Client: A phenylalanine on a loop stands out at this site, with another just two positions along. The target is a bacterial response regulator receiver protein: MGGVNFPVALKKSVFRNRKKKIHMRIMLVEDNDIFRETFKEELLGRLPSMIVKEAANGEEVIQKLNGFAPQIIFMDLNLPGENGFQLTQKIKAQFPNVRIALLTSFDFPECRQAAVQYGAERYFVKDSFSWDEIEEFIKGHSA

The starting minibinder is: MSKEKLAQAIELLIFVGAEYNPKLKEELEKELKEIEKKGDKEELRDYLEYVGKVVREEMEKNQ

Computed backbone of the complex, before any changes:
Amino acid sequence: MGGVNFPVALKKSVFRNRKKKIHMRIMLVEDNDIFRETFKEELLGRLPSMIVKEAANGEEVIQKLNGFAPQIIFMDLNLPGENGFQLTQKIKAQFPNVRIALLTSFDFPECRQAAVQYGAERYFVKDSFSWDEIEEFIKGHSA
Amino acid sequence: MSKEKLAQAIELLIFVGAEYNPKLKEELEKELKEIEKKGDKEELRDYLEYVGKVVREEMEKNQ
């Protein structure tokens, strides 16, 4: 599996910069406005150098993918239209280096198992995730 | 869980199960719609448990 968060700039001037905060592009896919804004606010509070773009459904995700080029997507399973499994599969087929974590209300073993099959790297449950785990996922690389 | 959340959970489980046995989709979705018409939250909760079992069995057959 390839990592999606490695630098591509090879110019010497880029390597001379002292360590900067991680500037990752994250897409947050969630139709609930309150949860989406709250999660975004907390995420940026902890990791202020992140660039976050929101999407409320699959159509918005697809429209924004090329222009925004997210390195990480947090994907709700429960979306109007195509569900998060369908979107994950579609996105991974076209953009295999994008890292996708599910962020969902549902904690069923069947769904956790299916998430791996559709190409999700992590499964976070909205009522029980820790921000340490979220940050570890963001800062980590695929093995 | 609200009735809407229960129905959504059932739909997701049916989607997962249909990958292993496509025949499940039409039958399970039809029954979900019948139960939703009644508006009975407890019946939705019972159906969620039933669908979870059916899907788990299908997944185990394909191990």

How do they meet?

Consultant: Those are the target's F106 and F108. Binder helix 1 runs past them toward the target's F85 and Y118, while binder helix 3 lies by its F108, E110 and Q113. All structures and binding outcomes here are computed, not measured.

Client: The first trial is M59F. The binder's M59, in helix 3, rests against target E110 and Q113. Is the variant predicted to bind more strongly?

Consultant: No, it appears to bind more weakly. The ring meets the same partners, so the contacts don't explain the drop. Flexible methionine may fit this polar edge better.

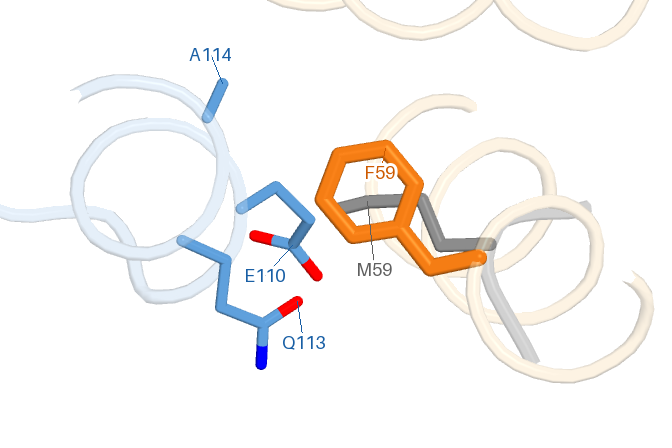
M59F beside target E110, Q113 and A114, with the old side chain gray, the new one orange and target residues blue. Only one of the repeated predictions is pictured each time, with dashes for its possible hydrogen bonds; some don't hold up in repeat predictions, and the text doesn't count them.

Client: What happens to binding with Q8H and M59K? In helix 1, Q8 hydrogen-bonds to target N78 and touches F106.

Consultant: It likely falls sharply. H8 keeps the bond but leaves F106, while K59 trades methionine's packing for a hydrogen bond to target Q113. Lost packing at either position could be responsible.

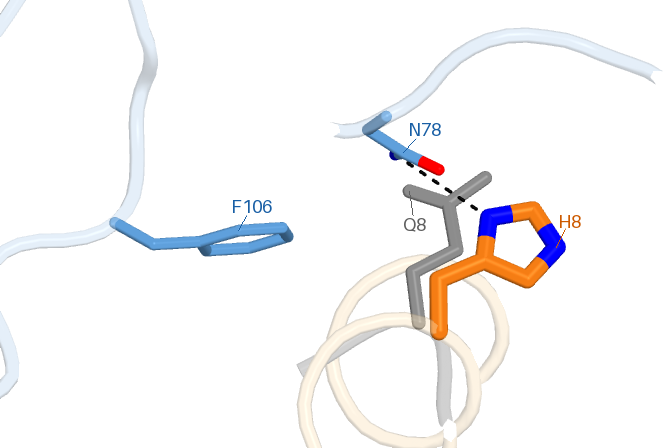
Q8H beside target N78 and F106.

Client: Next come M1F and A9L. The terminal M1 grazes target F106, and A9, in helix 1, sits against F106 and F108. Does this variant retain less affinity?

Consultant: Yes, much less is predicted. F1 now leans on target F106, and L9 meets both rings. Leucine may crowd a space suited to alanine, though the replacements aren't separated.

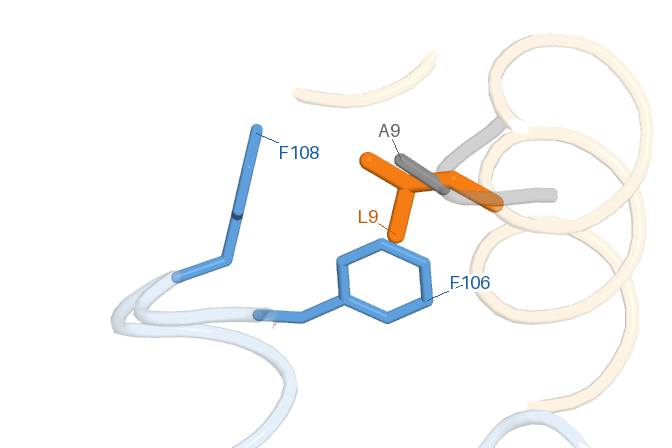
A9L beside target F106 and F108.

Client: Are F15D, R45K and E60K predicted to strengthen binding? F15, in helix 1, lies against target F85, Q86 and Y118; the other two, in helix 3, make no lasting contact.

Consultant: No, binding appears far weaker. D15 only brushes target N83 and Q86, and the binder shifts, loosening helix 3's packing against target E110. Putting a small charged group where a ring met other rings is the likeliest cause.

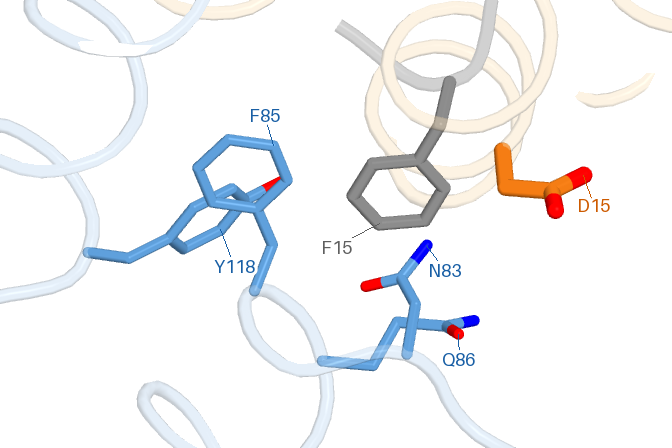
F15D beside target N83, F85, Q86 and Y118.

Client: What happens with G52H? That glycine in helix 3 hardly reaches target E110.

Consultant: Binding likely goes up. H52 lies against target F108 and hydrogen-bonds to E110. Histidine offers a flat ring and a polar nitrogen, which plausibly suits adjacent aromatic and acidic partners. Although binder L48 and R56 lose some packing, this becomes the best design so far.

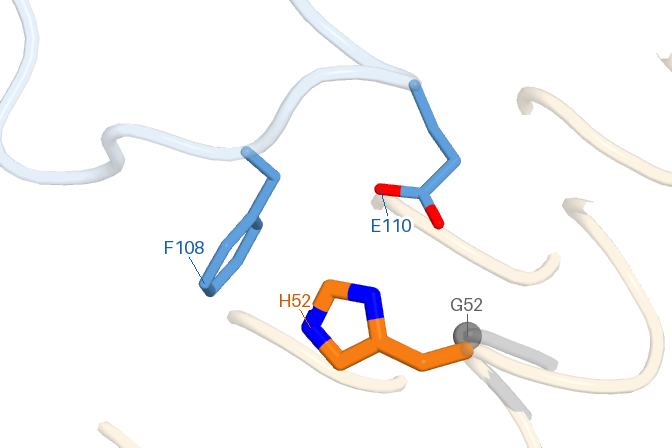
G52H beside target F108 and E110.

Client: On that design, Q8 rests against target N78 and F106. Does Q8E retain less affinity?

Consultant: No, predicted affinity is about the same, so Q8 stays. Glutamate has nearly glutamine's shape and touches the same partners, suggesting that shape matters more here than charge.

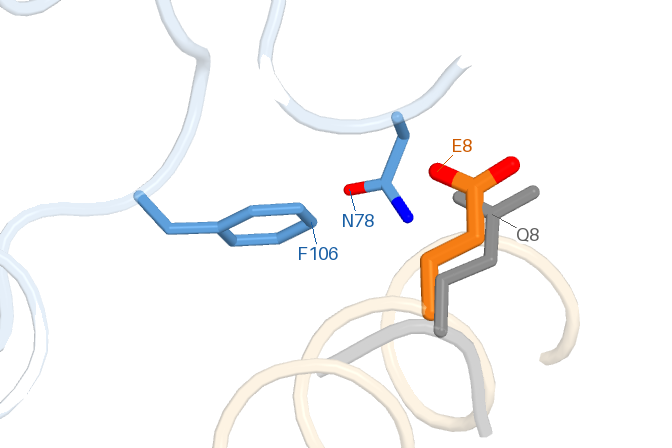
Q8E beside target N78 and F106.

Client: Now F15L and R56L. F15 has its contacts with target F85, Q86 and Y118, and R56, in helix 3, forms a salt bridge with target E110. Is stronger binding predicted?

Consultant: No, it appears much weaker. L15 loses F85 and only skims N83, Q86 and Y118, while L56 touches E110 but cannot pair with its charge. Leucine may lack the reach of F15's ring, but the missing salt bridge could also contribute.

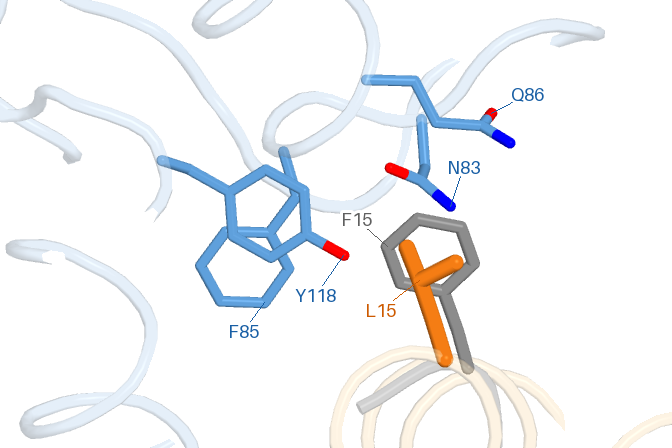
F15L beside target N83, F85, Q86 and Y118.

Client: What happens with K5E and L12Q, both in helix 1? K5 hydrogen-bonds to target S105, and L12 nestles among target L77, F85 and F106.

Consultant: Binding likely drops steeply. E5 gives up the S105 bond and touches F106. Q12 hydrogen-bonds to N78 and the backbone of L77, but loses F85. Those bonds may not repay burying an amide in a greasy pocket, though K5E could share the blame.

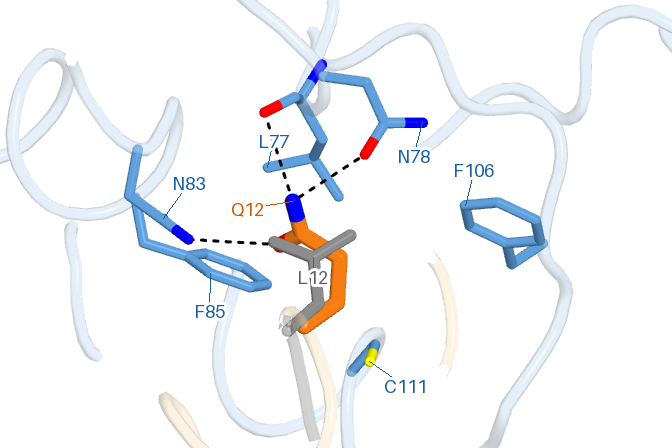
L12Q beside target L77, N78, N83, F85, F106 and C111.

Client: Does E19V with R56L retain less affinity? E19, in helix 1, touches and hydrogen-bonds to target Y118, and R56 pairs with target E110.

Consultant: Yes, far less is expected. Both new side chains touch their partners without the polar bonds, and binder H52 slips off target F108. R56L has now appeared in two large drops, making it suspect, though never on its own.

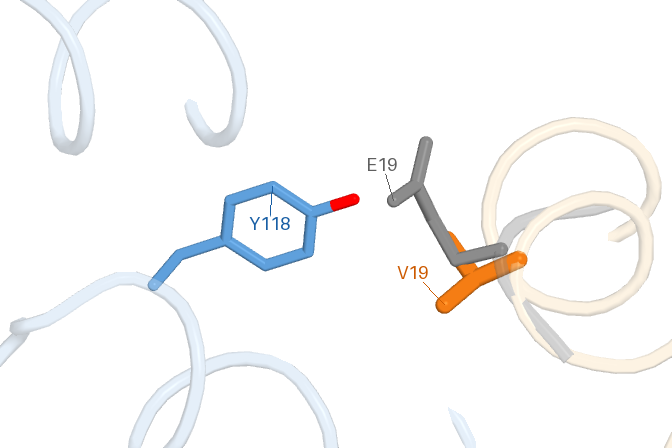
E19V beside target Y118.

Client: Are K38R, in helix 2, and V54I, in helix 3, predicted to strengthen binding? Neither original residue stays in contact with the target.

Consultant: Yes, the variant appears to bind more strongly, and both replacements carry forward. Neither engages the target, but binder K5 now meets target F106 and binder L48 regains F108. The helices may settle differently; the contacts don't show which replacement matters.

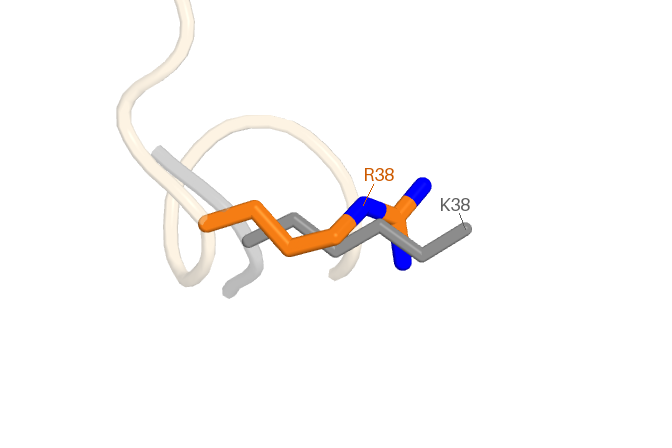
K38R, with no target residue close enough to draw.

Client: What happens with Q8E on this updated design, where Q8 still touches target N78 and F106?

Consultant: Binding likely stays put, and Q8 is kept. Glutamate again preserves both contacts, probably through its similar shape.

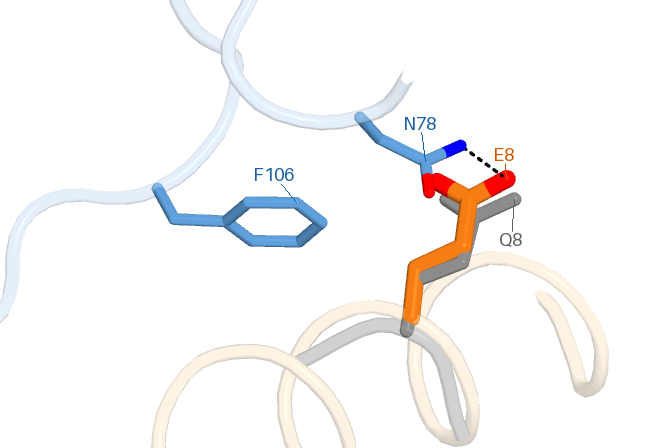
Q8E beside target N78 and F106.

Client: L13, in helix 1, and L48, in helix 3, both lean on target F108. Does L13Y with L48I retain less affinity?

Consultant: Yes, the predicted loss is large. Y13 spreads across target F106, F108 and C111, but I48 loses contact, and binder K5 and Q8 lose contacts too. Tyrosine may wedge helix 1 away, or isoleucine's earlier branching may leave F108 less covered.

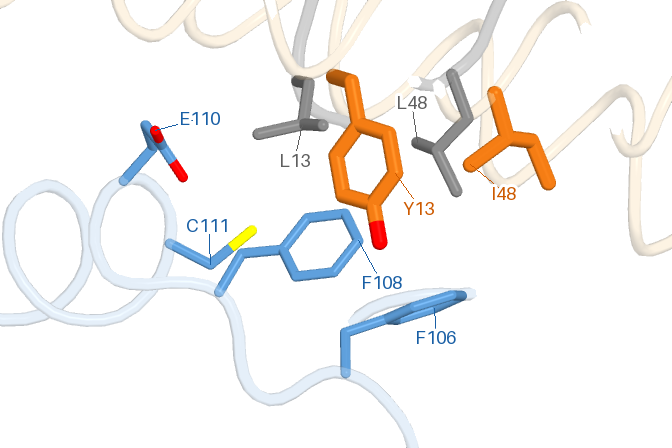
L13Y and L48I beside target F106, F108, E110 and C111.

Client: Is E26T predicted to bind more strongly? E26 is in helix 2, clear of the target.

Consultant: No, it appears comparable and isn't adopted. Threonine also stays clear, which probably explains the indifference.

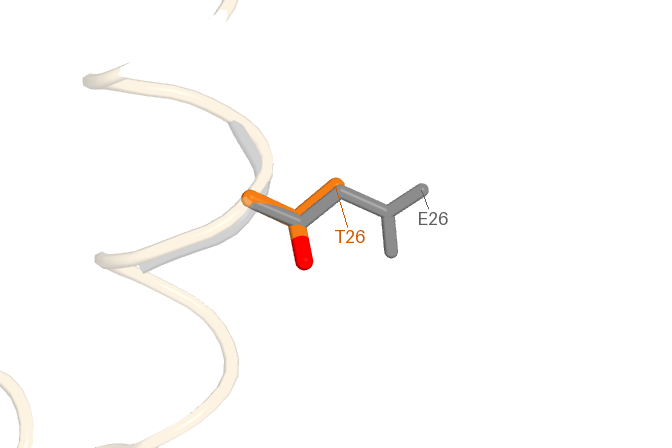
E26T, with no target residue close enough to draw.

Client: What happens with K3V, Q8E and E29G? Q8 touches target N78 and F106, while K3, in helix 1, and E29, in helix 2, have no regular partner there.

Consultant: Binding likely holds level, and none is kept. E8 preserves its contacts, while V3 and G29 remain off the interface, so presumably little changes for the target.

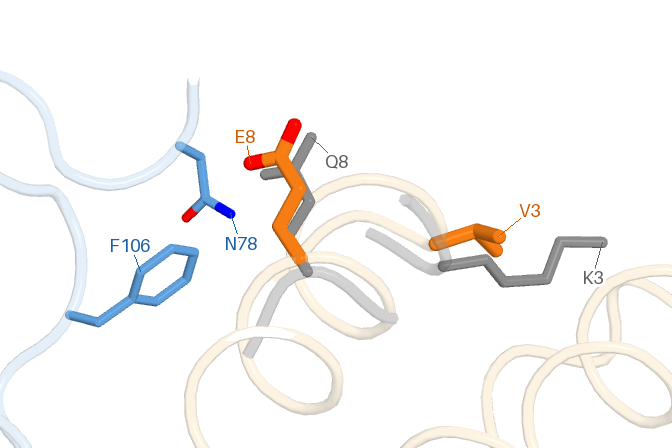
Q8E and K3V, with target N78 and F106.

Client: Does E31K with H52A retain less affinity? E31, in helix 2, is off the interface, and H52 spans target F108 and E110.

Consultant: Yes, it is predicted to retain less. K31 makes no contact, and A52 scarcely reaches E110. Binder Q8 and L13 also lose the target's loop rings. This fits the earlier glycine result: a small residue seems unable to span the gap.

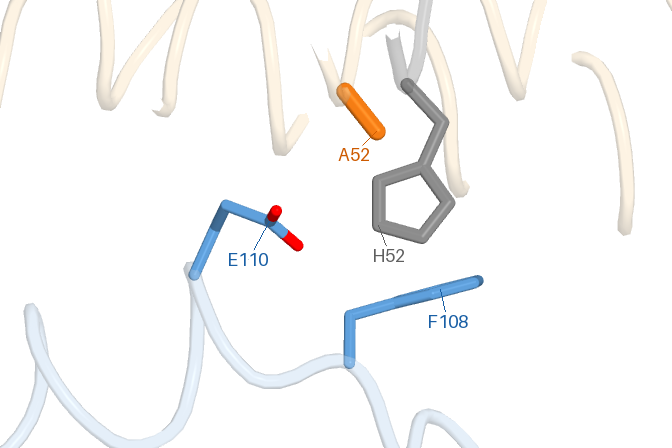
H52A beside target F108 and E110.

Client: Are L48F and Q63W predicted to strengthen binding? L48 rests against target F108, and the terminal Q63 just brushes target Q113.

Consultant: No, binding appears weaker. W63 still only brushes Q113. F48 touches F108, but binder H52 no longer does, so the larger ring may compete with histidine for that surface.

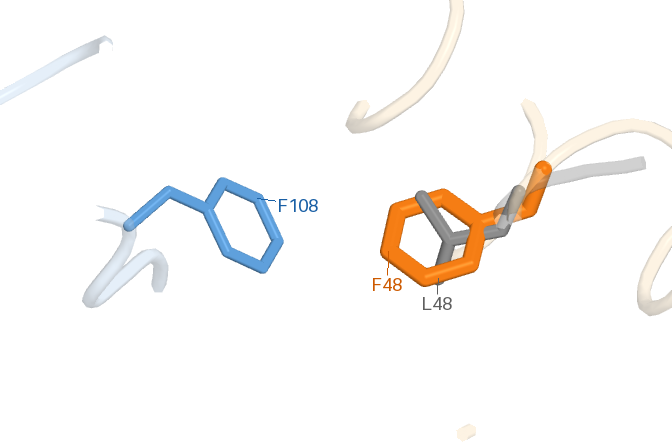
L48F beside target F108.

Client: What happens with A9V, Y20L and M59E? A9 sits against target F106 and F108, Y20 in helix 1 hydrogen-bonds to target Q117, and M59 touches target E110 and Q113.

Consultant: Binding likely falls a long way. L20 loses contact, and E59 puts a negative charge beside target E110. V9 keeps its partners, but binder K5 and Q8 leave F106, hinting at crowding. Any of these could contribute.

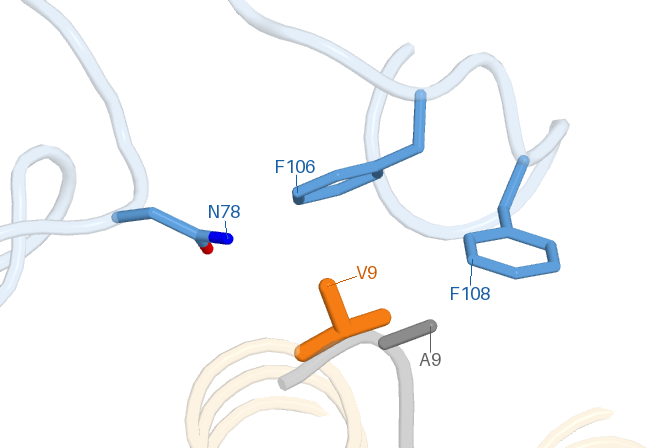
A9V beside target N78, F106 and F108.

Client: Does the variant with E19P, K23A and K33E retain less affinity? E19 touches and hydrogen-bonds to target Y118; both lysines, in helix 2, are away from the target.

Consultant: No, it is predicted to hold more, and becomes the best design so far. None of the new residues engages the target, so contacts don't explain the gain. Proline may favor a useful backbone shape near the end of helix 1, or the helix 2 replacements may help.

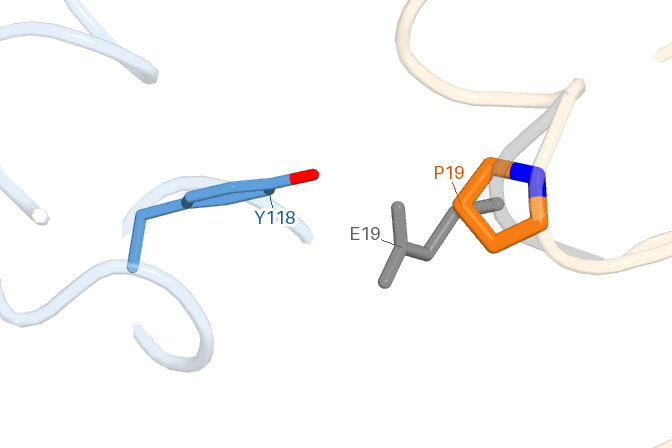
E19P beside target Y118.

Client: Are K3I and P19E predicted to strengthen binding? Neither K3 nor P19 keeps contact with the target.

Consultant: No, the variant appears to bind more weakly. E19 recovers its packing and hydrogen bond with target Y118, yet binder V16 loses target C111. I3 makes no contact. This suggests proline is useful, although K3I prevents a clean comparison.

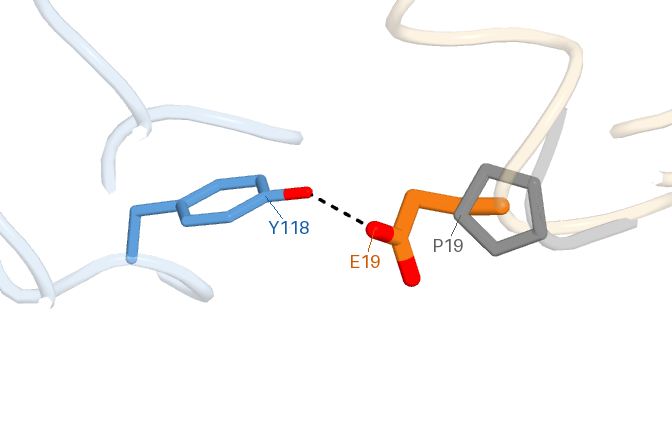
P19E beside target Y118.

Client: Which design is best overall?

Consultant: The one carrying E19P, K23A, K33E, K38R, G52H and V54I. Its modelled interface is confident, and it is predicted to bind far better than the start: MSKEKLAQAIELLIFVGAPYNPALKEELEKELEEIEKRGDKEELRDYLEYVHKIVREEMEKNQ

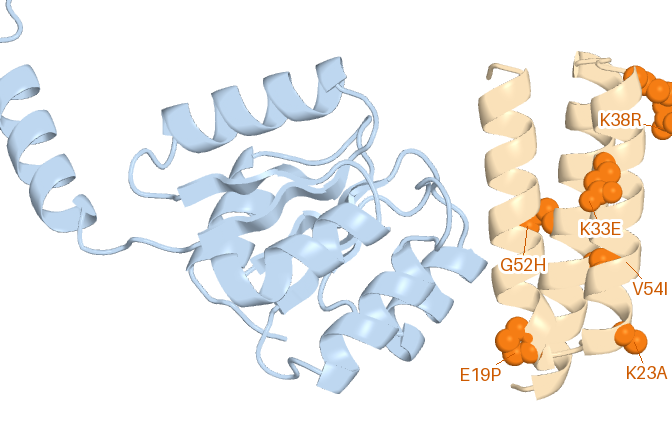
The final complex, with the target pale blue, the binder pale orange and side chains that differ from the start as orange spheres.

Client: What does this target want from a binder?

Consultant: The predictions favor a closely fitted hydrophobic face on helix 1: small A9 against target F106 and F108, L12 among target L77, F85 and F106, L13 on target F108, aromatic F15 by target F85 and Y118, and V16 by target F85 and A114. At the rim, they favor keeping binder K5 and Y20 for hydrogen bonds to target S105 and Q117. Binder position 8 accepts glutamine or glutamate, and position 19 need not bond to the target.

On helix 3, they favor H52, whose polar ring reaches target F108 and E110 and gives the only gain traced to a single replacement. Around it they favor L48 against target F108, and R56 and flexible M59 beside target E110.

They argue against phenylalanine at binder position 59 and a small residue at 52. Less certainly, since these replacements come in groups, they disfavor extra bulk at 9, 13 or 48, a polar residue at 12, losing the ring at 15, leucine at 56 and charge at 59. Close fit appears to count for more than added contacts.